# Side chains at the interface of a minibinder and an FeS cluster biogenesis protein

A valine flanked by acidic residues sat on a short helix of the target, an FeS cluster biogenesis domain-containing protein from Thermoactinomycetaceae. This helix and a nearby glycine-rich loop formed the site for a 91-residue minibinder. All structures and outcomes described here were computational predictions about the interface, not measurements.

Target sequence: MQVLISKEAEQAIQRKIPQESPAVLRLSATDDGCGCGATVLYEFNWDYPRPEDVQIPFYGFTLVYDPDSEVYFDPRVKIDYDPSRDSFTVHSDGQIYLMNIRL

Starting binder: GEEEVEVKGVKITKRKVELMKRVIDFLAKGKMSAEKAWKIARNQFGKKVVDIVEEKMIELVKKNGKLTEERFLEAFLEFVAEAKKELKAAQ

The predicted pose of the binder on its target:
């Protein structure tokens, strides 16, 4: 999985790094398992590192995902920032995973 | 995101089609077990539907041999549509 973060999003993330350490920036996806039109639940937030995490380094922070989440994302994931809402959008060319998410 | 495609008269969301495309790609690359791939399918389309689909896919592979990923996805979605119709008709 390739993660592309806009310059504005990267700068916003750097300003929001938690004071507590260690912290990583987690992308996650879970399947609720009901089987009747199930929605994949996406999350984008600060978290503690886990042993099985796949790590993607950025300037000043590390983005992580667990291997089980990867299939629920397209190969190229984009993270953008809206300064007027102080919020992020996590998407691909073909779908939006999260909109208006604050860190 | 409520964009849908129609497969044999049954509507399936584009999100689910793209997910199954990635599942098949991961399976082909050895990044995912067959057990996990079928679990994801059951979660997305329902166990009763997917149990029928699995039987149909096994028979198709026996008859035609190994399929391309594109042909496999196409057949999977067609069998989902067929299974949904069969289950609806069996009231």

Each step made substitutions in the best design so far, called the parent, and was judged against it. Residues belong to the binder unless identified as the target's.

## Step 1: Positions 15 and 22

Arg15 to Gln and Arg22 to Lys both altered helix 1. Arg15 had grazed the target's Val40 and Gln95. Arg22 had hydrogen-bonded to the backbone of target Val71 and Phe73, lain against Phe73 and Asp74, and formed a salt bridge with the latter.

The variant underperformed in silico. Gln15 had no lasting contact, and Lys22 kept only the salt bridge. Positive charge alone probably could not replace the backbone hydrogen bonds, although position 15 may also have contributed.

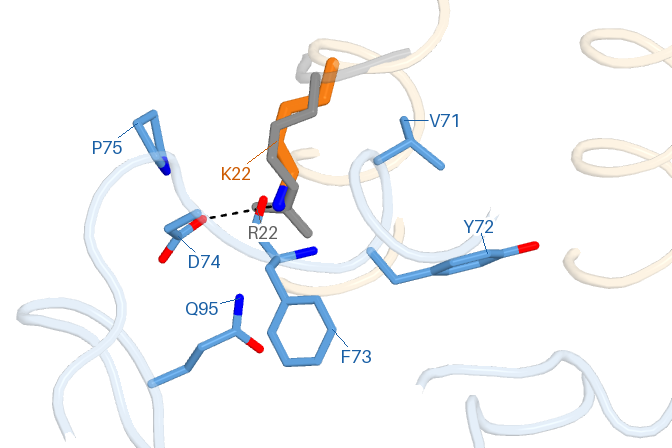
Arg22 to Lys near target Val71, Phe73 and Asp74, with the old side chain gray, the new one orange and target residues blue. Only one of the repeated predictions is pictured each time, with dashes for its possible hydrogen bonds; the text goes by what most predictions agree on, which may be fewer bonds.

## Step 2: Positions 18, 34 and 68

Glu18 to Arg in helix 1, Ala34 to Ile in helix 2 and Thr68 to Ser in a loop replaced residues that had no stable contact with the target.

Together they were expected to hurt badly, and the binder could no longer be placed reliably. The contacts offered no explanation.

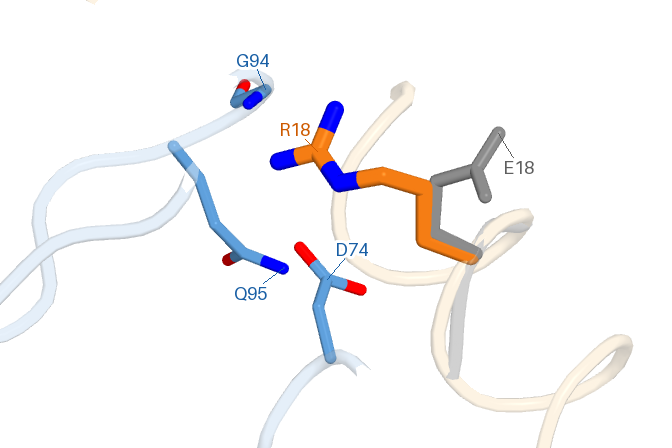
Glu18 to Arg, overlaid on the parent's pose, near target Asp74, Gly94 and Gln95.

## Step 3: Positions 19 and 26

Leu19 to Met and Phe26 to Val changed the nonpolar face of helix 1. Leu19 had rested against the target's Val71 and Tyr72, and Phe26 against its Glu70 and Val71.

This pair underperformed severely in silico, leaving the binding mode uncertain. Valine is much shorter than phenylalanine and methionine more flexible than leucine, so the fit around target Val71 may have loosened.

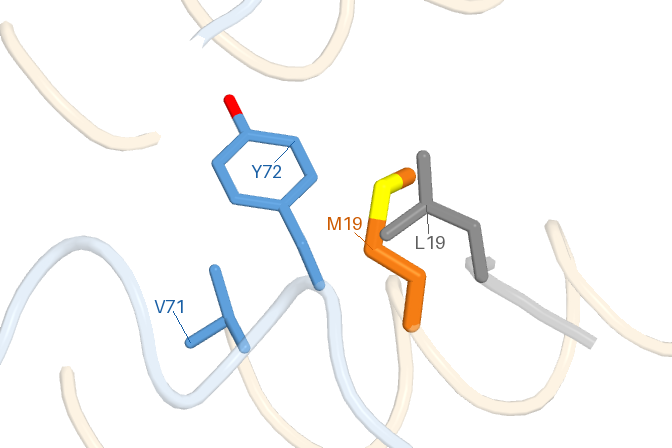
Leu19 to Met beside target Val71 and Tyr72.

## Step 4: Positions 43 and 45

Helix 2 received Asn43 to Tyr and Phe45 to His. Asn43 had nestled against the target's Asp31 and Gly33, with a backbone hydrogen bond to its Gly35, which Phe45 had only brushed.

The substitutions were expected to hurt. Tyr43 touched only target Asp31, and His45 made no persistent contact. A bulky ring may have kept the glycine-rich loop from approaching closely.

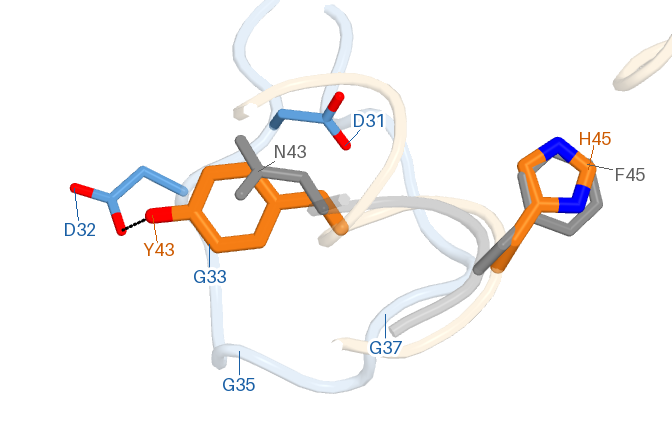
Asn43 to Tyr and Phe45 to His near target Asp31, Gly33 and Gly35.

## Step 5: Positions 26 and 44

Phe26 to Arg replaced the ring covering target Glu70 and Val71, while Gln44 to Arg replaced a helix 2 residue hydrogen-bonded to target Asp31.

In silico, the design underperformed by a wide margin and yielded no dependable complex. Arginine might seem suited to these acidic neighbours, but any attraction perhaps failed to repay the loss of a nonpolar cover for the valine.

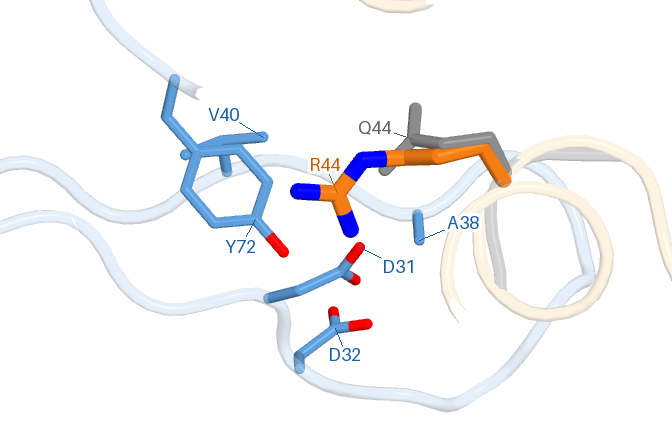
Gln44 to Arg, overlaid on the parent's pose, near target Asp31, Asp32 and Ala38.

## Step 6: Positions 16 and 22

Lys16 to Gln and Arg22 to Asn removed two positive charges from helix 1. Lys16 had skimmed the target's Gly37. Arg22 had held the backbone of target Val71 and Phe73 and paired with Asp74.

The variant outperformed its parent in silico and took its place. Gln16 still skimmed target Gly37. Asn22 retained both backbone hydrogen bonds, hydrogen-bonded to target Asp74 and settled against Val71. Compared with the lysine of step 1, this suggested that hydrogen bonding mattered more here than charge, though the effect of Gln16 could not be separated.

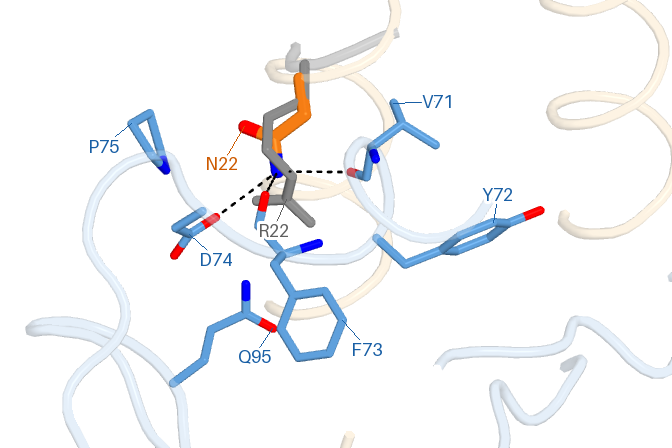
Arg22 to Asn near target Val71, Phe73 and Asp74.

## Step 7: Positions 15, 22 and 32

Arg15 to Lys and Asn22 to Asp came with Met32 to Pro in the loop after helix 1. Arg15 had lightly touched target Gln95, Asn22 had bonded to target Val71, Phe73 and Asp74, and Met32 had leaned on the same valine.

The combination was expected to hurt greatly, and no trustworthy arrangement emerged. Charged aspartate cannot donate hydrogen bonds as asparagine does, and it would face the target's negative Asp74. Proline could also have distorted the loop.

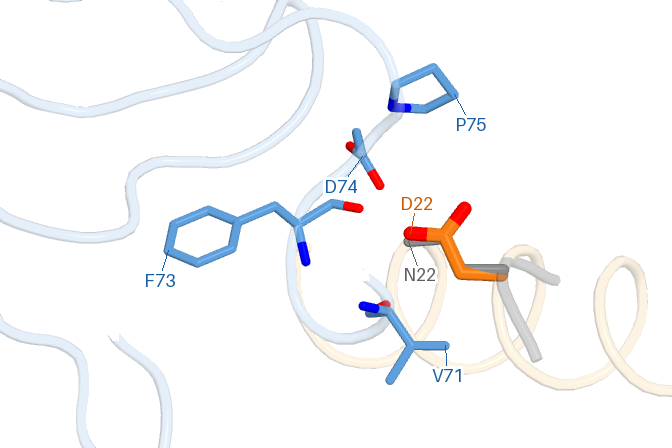
Asn22 to Asp, overlaid on the parent's pose, near target Val71, Phe73 and Asp74.

## Step 8: Positions 18 and 45

Glu18 to Lys reversed a charge that lay near the target's like-charged Asp74 and against its Gln95. Phe45 to Met changed a residue with no regular contact.

Predicted performance was about the same, so the parent stayed. Lys18 touched both target residues and formed a salt bridge with Asp74, while Met45 remained unengaged. The new ion pair may have been worth little because water screens exposed charges.

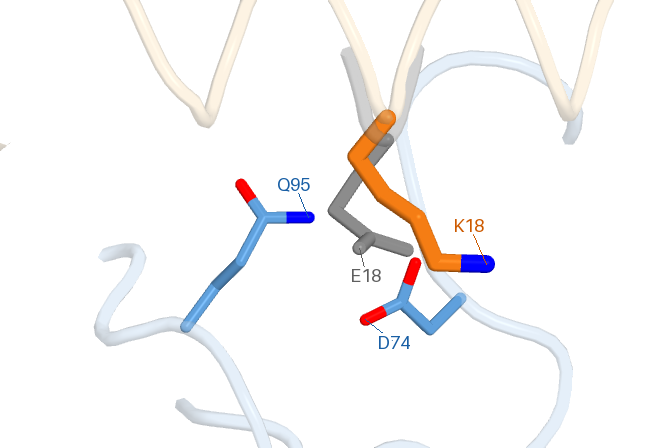
Glu18 to Lys beside target Asp74 and Gln95.

## Step 9: Positions 19, 26 and 45

Leu19 to Ile and Phe26 to Tyr accompanied Phe45 to Met. Leu19 had contacted target Tyr72, Phe26 had covered target Glu70 and Val71, and Phe45 had been unengaged.

These substitutions underperformed in silico. Both helix 1 residues kept their partners, and Tyr26 added a hydrogen bond to target Glu70. Arg15 gained a hydrogen bond to target Tyr42, and Lys36 closer contact with target Asp68. However, Lys31 lost its salt bridge to target Glu70, Asn22 its bond to the target's Phe73 backbone, and Asn43 its contact with target Gly33. Since Met45 had appeared harmless in step 8, the helix 1 changes were the likelier cause.

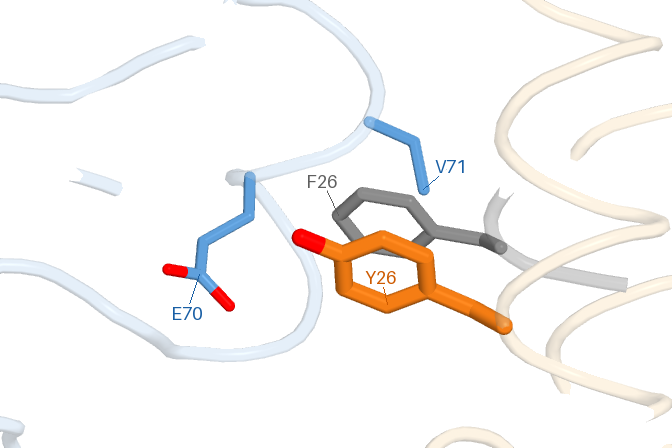
Phe26 to Tyr beside target Glu70 and Val71.

## Step 10: Positions 31, 36 and 45

This step combined Lys31 to Tyr, Lys36 to Arg and Phe45 to Val. Lys31, in the loop, had formed a salt bridge with target Glu70, and Lys36, in helix 2, another with target Asp68. Phe45 had lacked a partner.

The set was expected to hurt. Tyr31 made no sustained contact, and Val45 just reached target Gly35. Arg36 kept its salt bridge, lay against target Asp68 and hydrogen-bonded to that residue's backbone. Losing the ion pair at position 31 plausibly outweighed those additions.

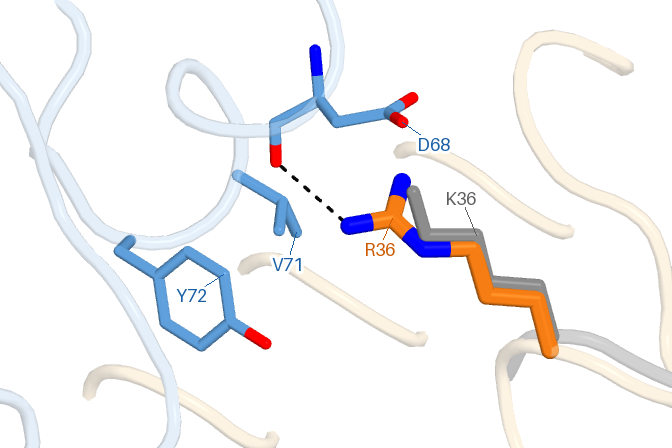
Lys36 to Arg near target Asp68, Val71 and Tyr72.

## Step 11: Positions 19, 32 and 43

Leu19 to Phe, Met32 to Ser and Asn43 to His changed the residues that met the target's Tyr72, its Val71, and its Asp31, Gly33 and Gly35, respectively.

The result was a large underperformance in silico, with no credible placement of the binder. The two rings may have crowded the interface, while serine offered the valine little nonpolar surface.

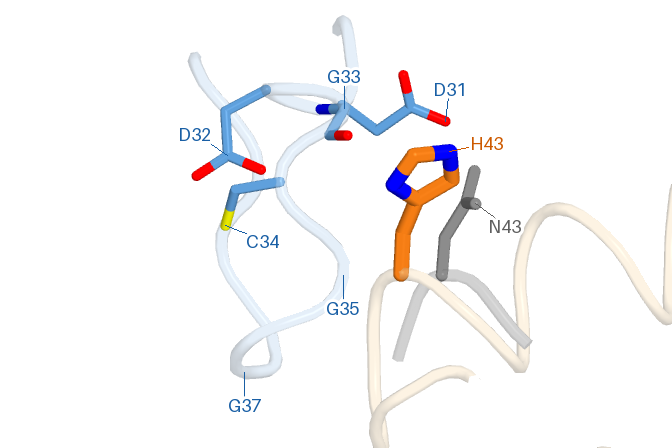
Asn43 to His near target Asp31, Gly33 and Gly35.

## Step 12: Positions 13, 36 and 58

Lys36 to Arg was joined by Thr13 to Pro in strand 2 and Ile58 to Lys in helix 3. Only Lys36 had engaged the target, through its salt bridge with Asp68.

The trio was expected to help, and all three were carried forward in a new parent. Arg36 again added close contact and a backbone hydrogen bond to its salt bridge with target Asp68, as arginine's broad, multi-donor tip allows. Pro13 and Lys58 made no lasting contact, but Arg15 gained a hydrogen bond to the target's Ala38 backbone. Arg36 was a plausible contributor, though indirect effects of the other two remained possible.

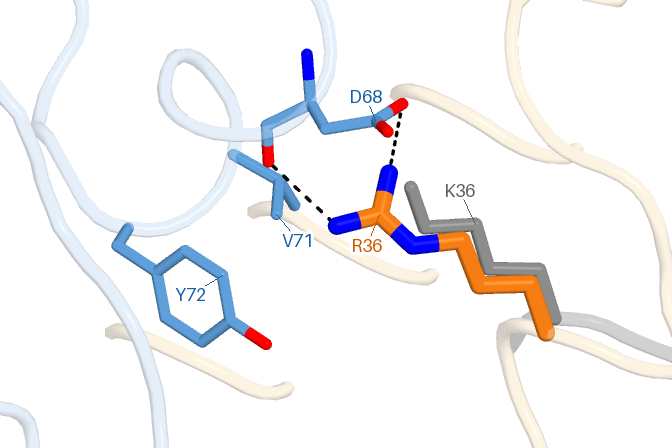
Lys36 to Arg beside target Asp68, Val71 and Tyr72.

## Step 13: Positions 1 and 72

Gly1 to Ser altered the N-terminus, and Phe72 to Lys altered helix 4. Neither residue had engaged the target.

The prediction hardly moved, and the parent was retained. Both replacements also stayed clear of the interface, which probably explained the indifference.

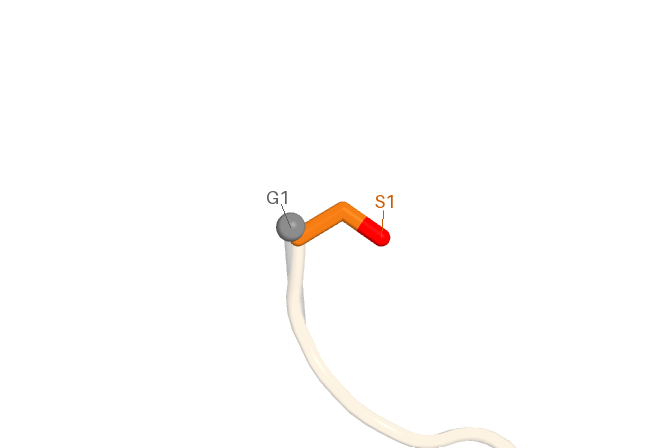
Gly1 to Ser, with no target residue close enough to be drawn.

## Step 14: Positions 22 and 23

Asn22 to Tyr and Val23 to Leu enlarged neighbouring residues in helix 1. Both had touched target Val71, and Asn22 had supplied hydrogen bonds to that residue, Phe73 and Asp74.

A heavy penalty followed: the variant underperformed in silico and could not be positioned with confidence. Tyrosine probably could not reproduce the amide's bonds, and leucine may have crowded the valine.

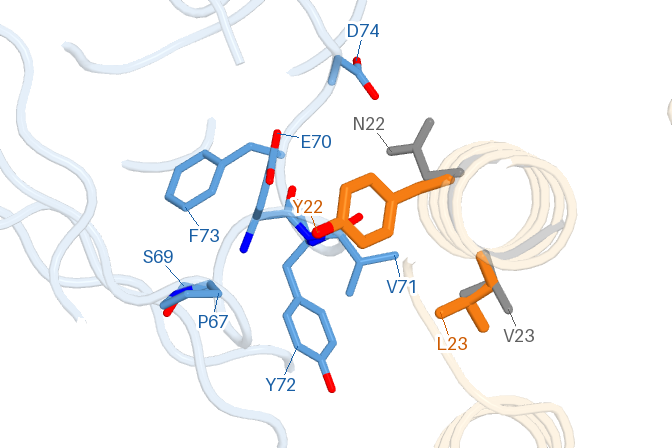
Asn22 to Tyr and Val23 to Leu, overlaid on the parent's pose, near target Val71, Phe73 and Asp74.

## Step 15: Positions 18 and 69

Glu18 to Asn removed the negative charge near target Asp74. Glu69 to Asp shortened a helix 4 residue with no target partner.

The pair was expected neither to help nor to hurt, and was not kept. Asn18 only grazed target Gln95, and Asp69 remained unengaged. As in step 8, relieving the apparent repulsion seemed to matter little.

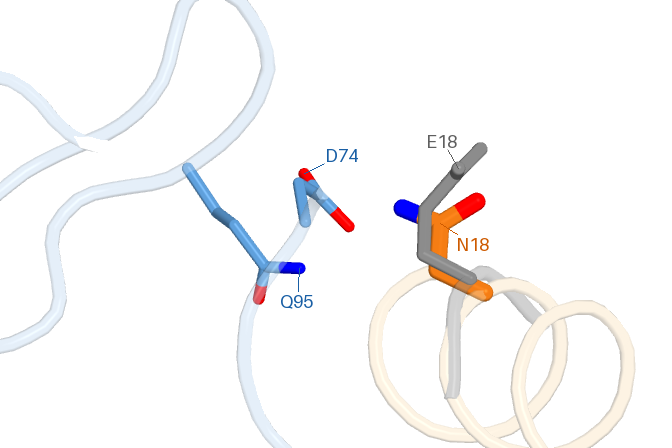
Glu18 to Asn near target Asp74 and Gln95.

## Step 16: Positions 59 and 88

Glu59 to Ala in helix 3 and Lys88 to Ala in helix 4 trimmed charged residues that had no consistent target contact.

In silico, the variant roughly matched the parent, which stayed. Neither alanine engaged the target, and both presumably suited their helices.

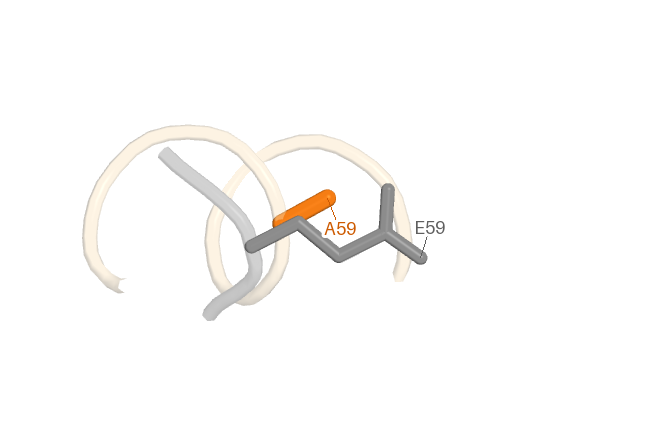
Glu59 to Ala, with no target residue near enough to be shown.

## Step 17: Positions 15 and 36

Arg15 to Lys and Arg36 to Phe replaced two arginines. Arg15 had hydrogen-bonded to the backbone of target Gly37 and Ala38, and Arg36 had gripped both the side chain and backbone of target Asp68.

These changes were expected to hurt considerably. Lys15 merely brushed target Gln95, and Phe36 touched target Asp68 without polar bonds. Asn22 also lost its close contact with target Val71 and its bond to the Phe73 backbone, while Glu18 no longer sat near target Asp74. Removing two polar anchors probably let the binder shift.

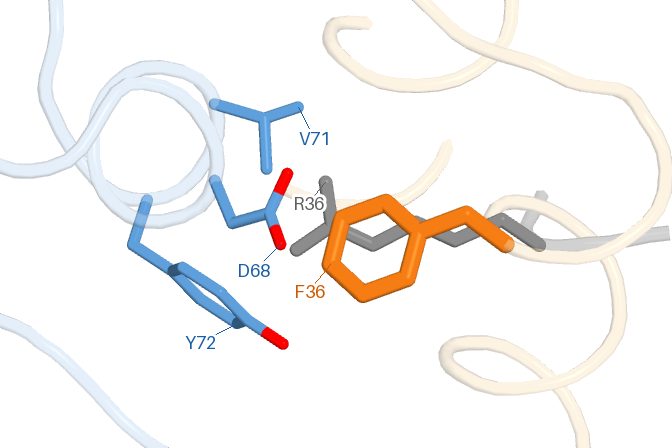
Arg36 to Phe near target Asp68, Val71 and Tyr72.

## Step 18: Positions 26 and 43

Phe26 to Leu and Asn43 to Ala shrank residues that had rested on the target's Glu70 and Val71, and on its Asp31 and Gly33, respectively.

The design underperformed sharply in silico. Leu26 kept the same partners. Ala43 traded the old contacts for backbone hydrogen bonds with target Gly35, Cys36 and Ala38, and Gln44 gained one to the target's Ala38 backbone. The contacts did not readily explain the decline, though smaller side chains may have buried less surface.

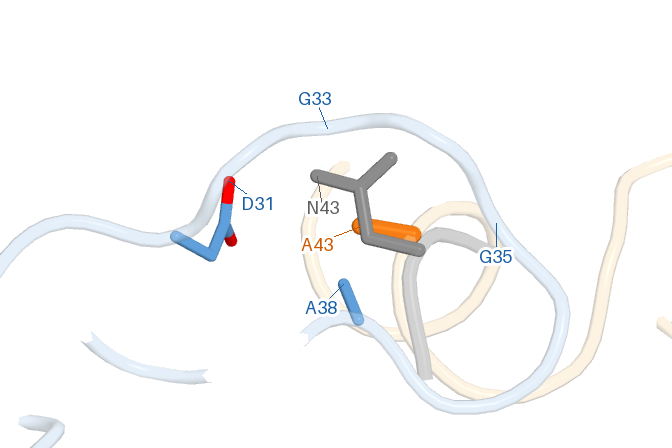
Asn43 to Ala near target Asp31, Gly33, Gly35 and Ala38.

## The resulting design

The best design came from step 12 and carried Thr13 to Pro, Lys16 to Gln, Arg22 to Asn, Lys36 to Arg and Ile58 to Lys. It far outperformed the starting binder in silico, with a confidently predicted interface.

Final binder: GEEEVEVKGVKIPKRQVELMKNVIDFLAKGKMSAERAWKIARNQFGKKVVDIVEEKMKELVKKNGKLTEERFLEAFLEFVAEAKKELKAAQ

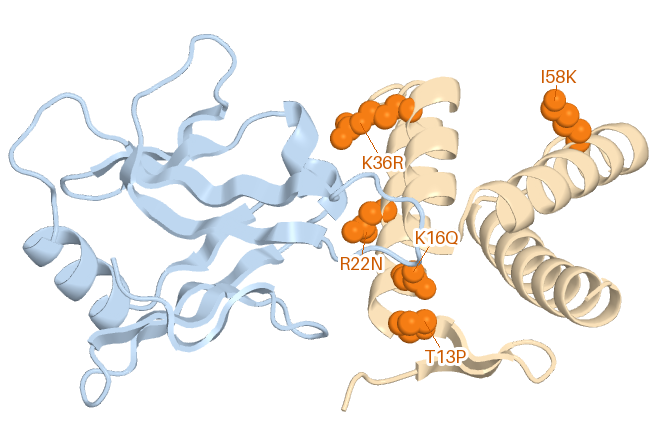
The whole final complex, with the target pale blue, the binder pale orange and side chains that differ from the start as orange spheres.

## What the target wanted from a binder

The predictions favored a snug nonpolar surround for target Val71 and Tyr72, built from Leu19, Val23, Phe26 and Met32. Around it, they favored a compact hydrogen-bond donor, Asn22, for the target's Val71 and Phe73 backbone and Asp74, and positive side chains, Lys31 and Arg36, for its Glu70 and Asp68. At the glycine-rich loop, they favored Arg15 reaching the backbone of target Gly37 and Ala38, and the modestly sized Asn43 against target Asp31 and Gly33.

Because substitutions always came in groups, each preference remained an inference. The predictions argued against resizing or charging the nonpolar residues, placing lysine, aspartate or tyrosine at position 22, giving up the positive charge at 31 or 36, and putting a ring or alanine at 43. Neither added hydrogen bonds nor a new salt bridge guaranteed a gain, and the favored designs were those that preserved the fit around the target's valine along with its polar border.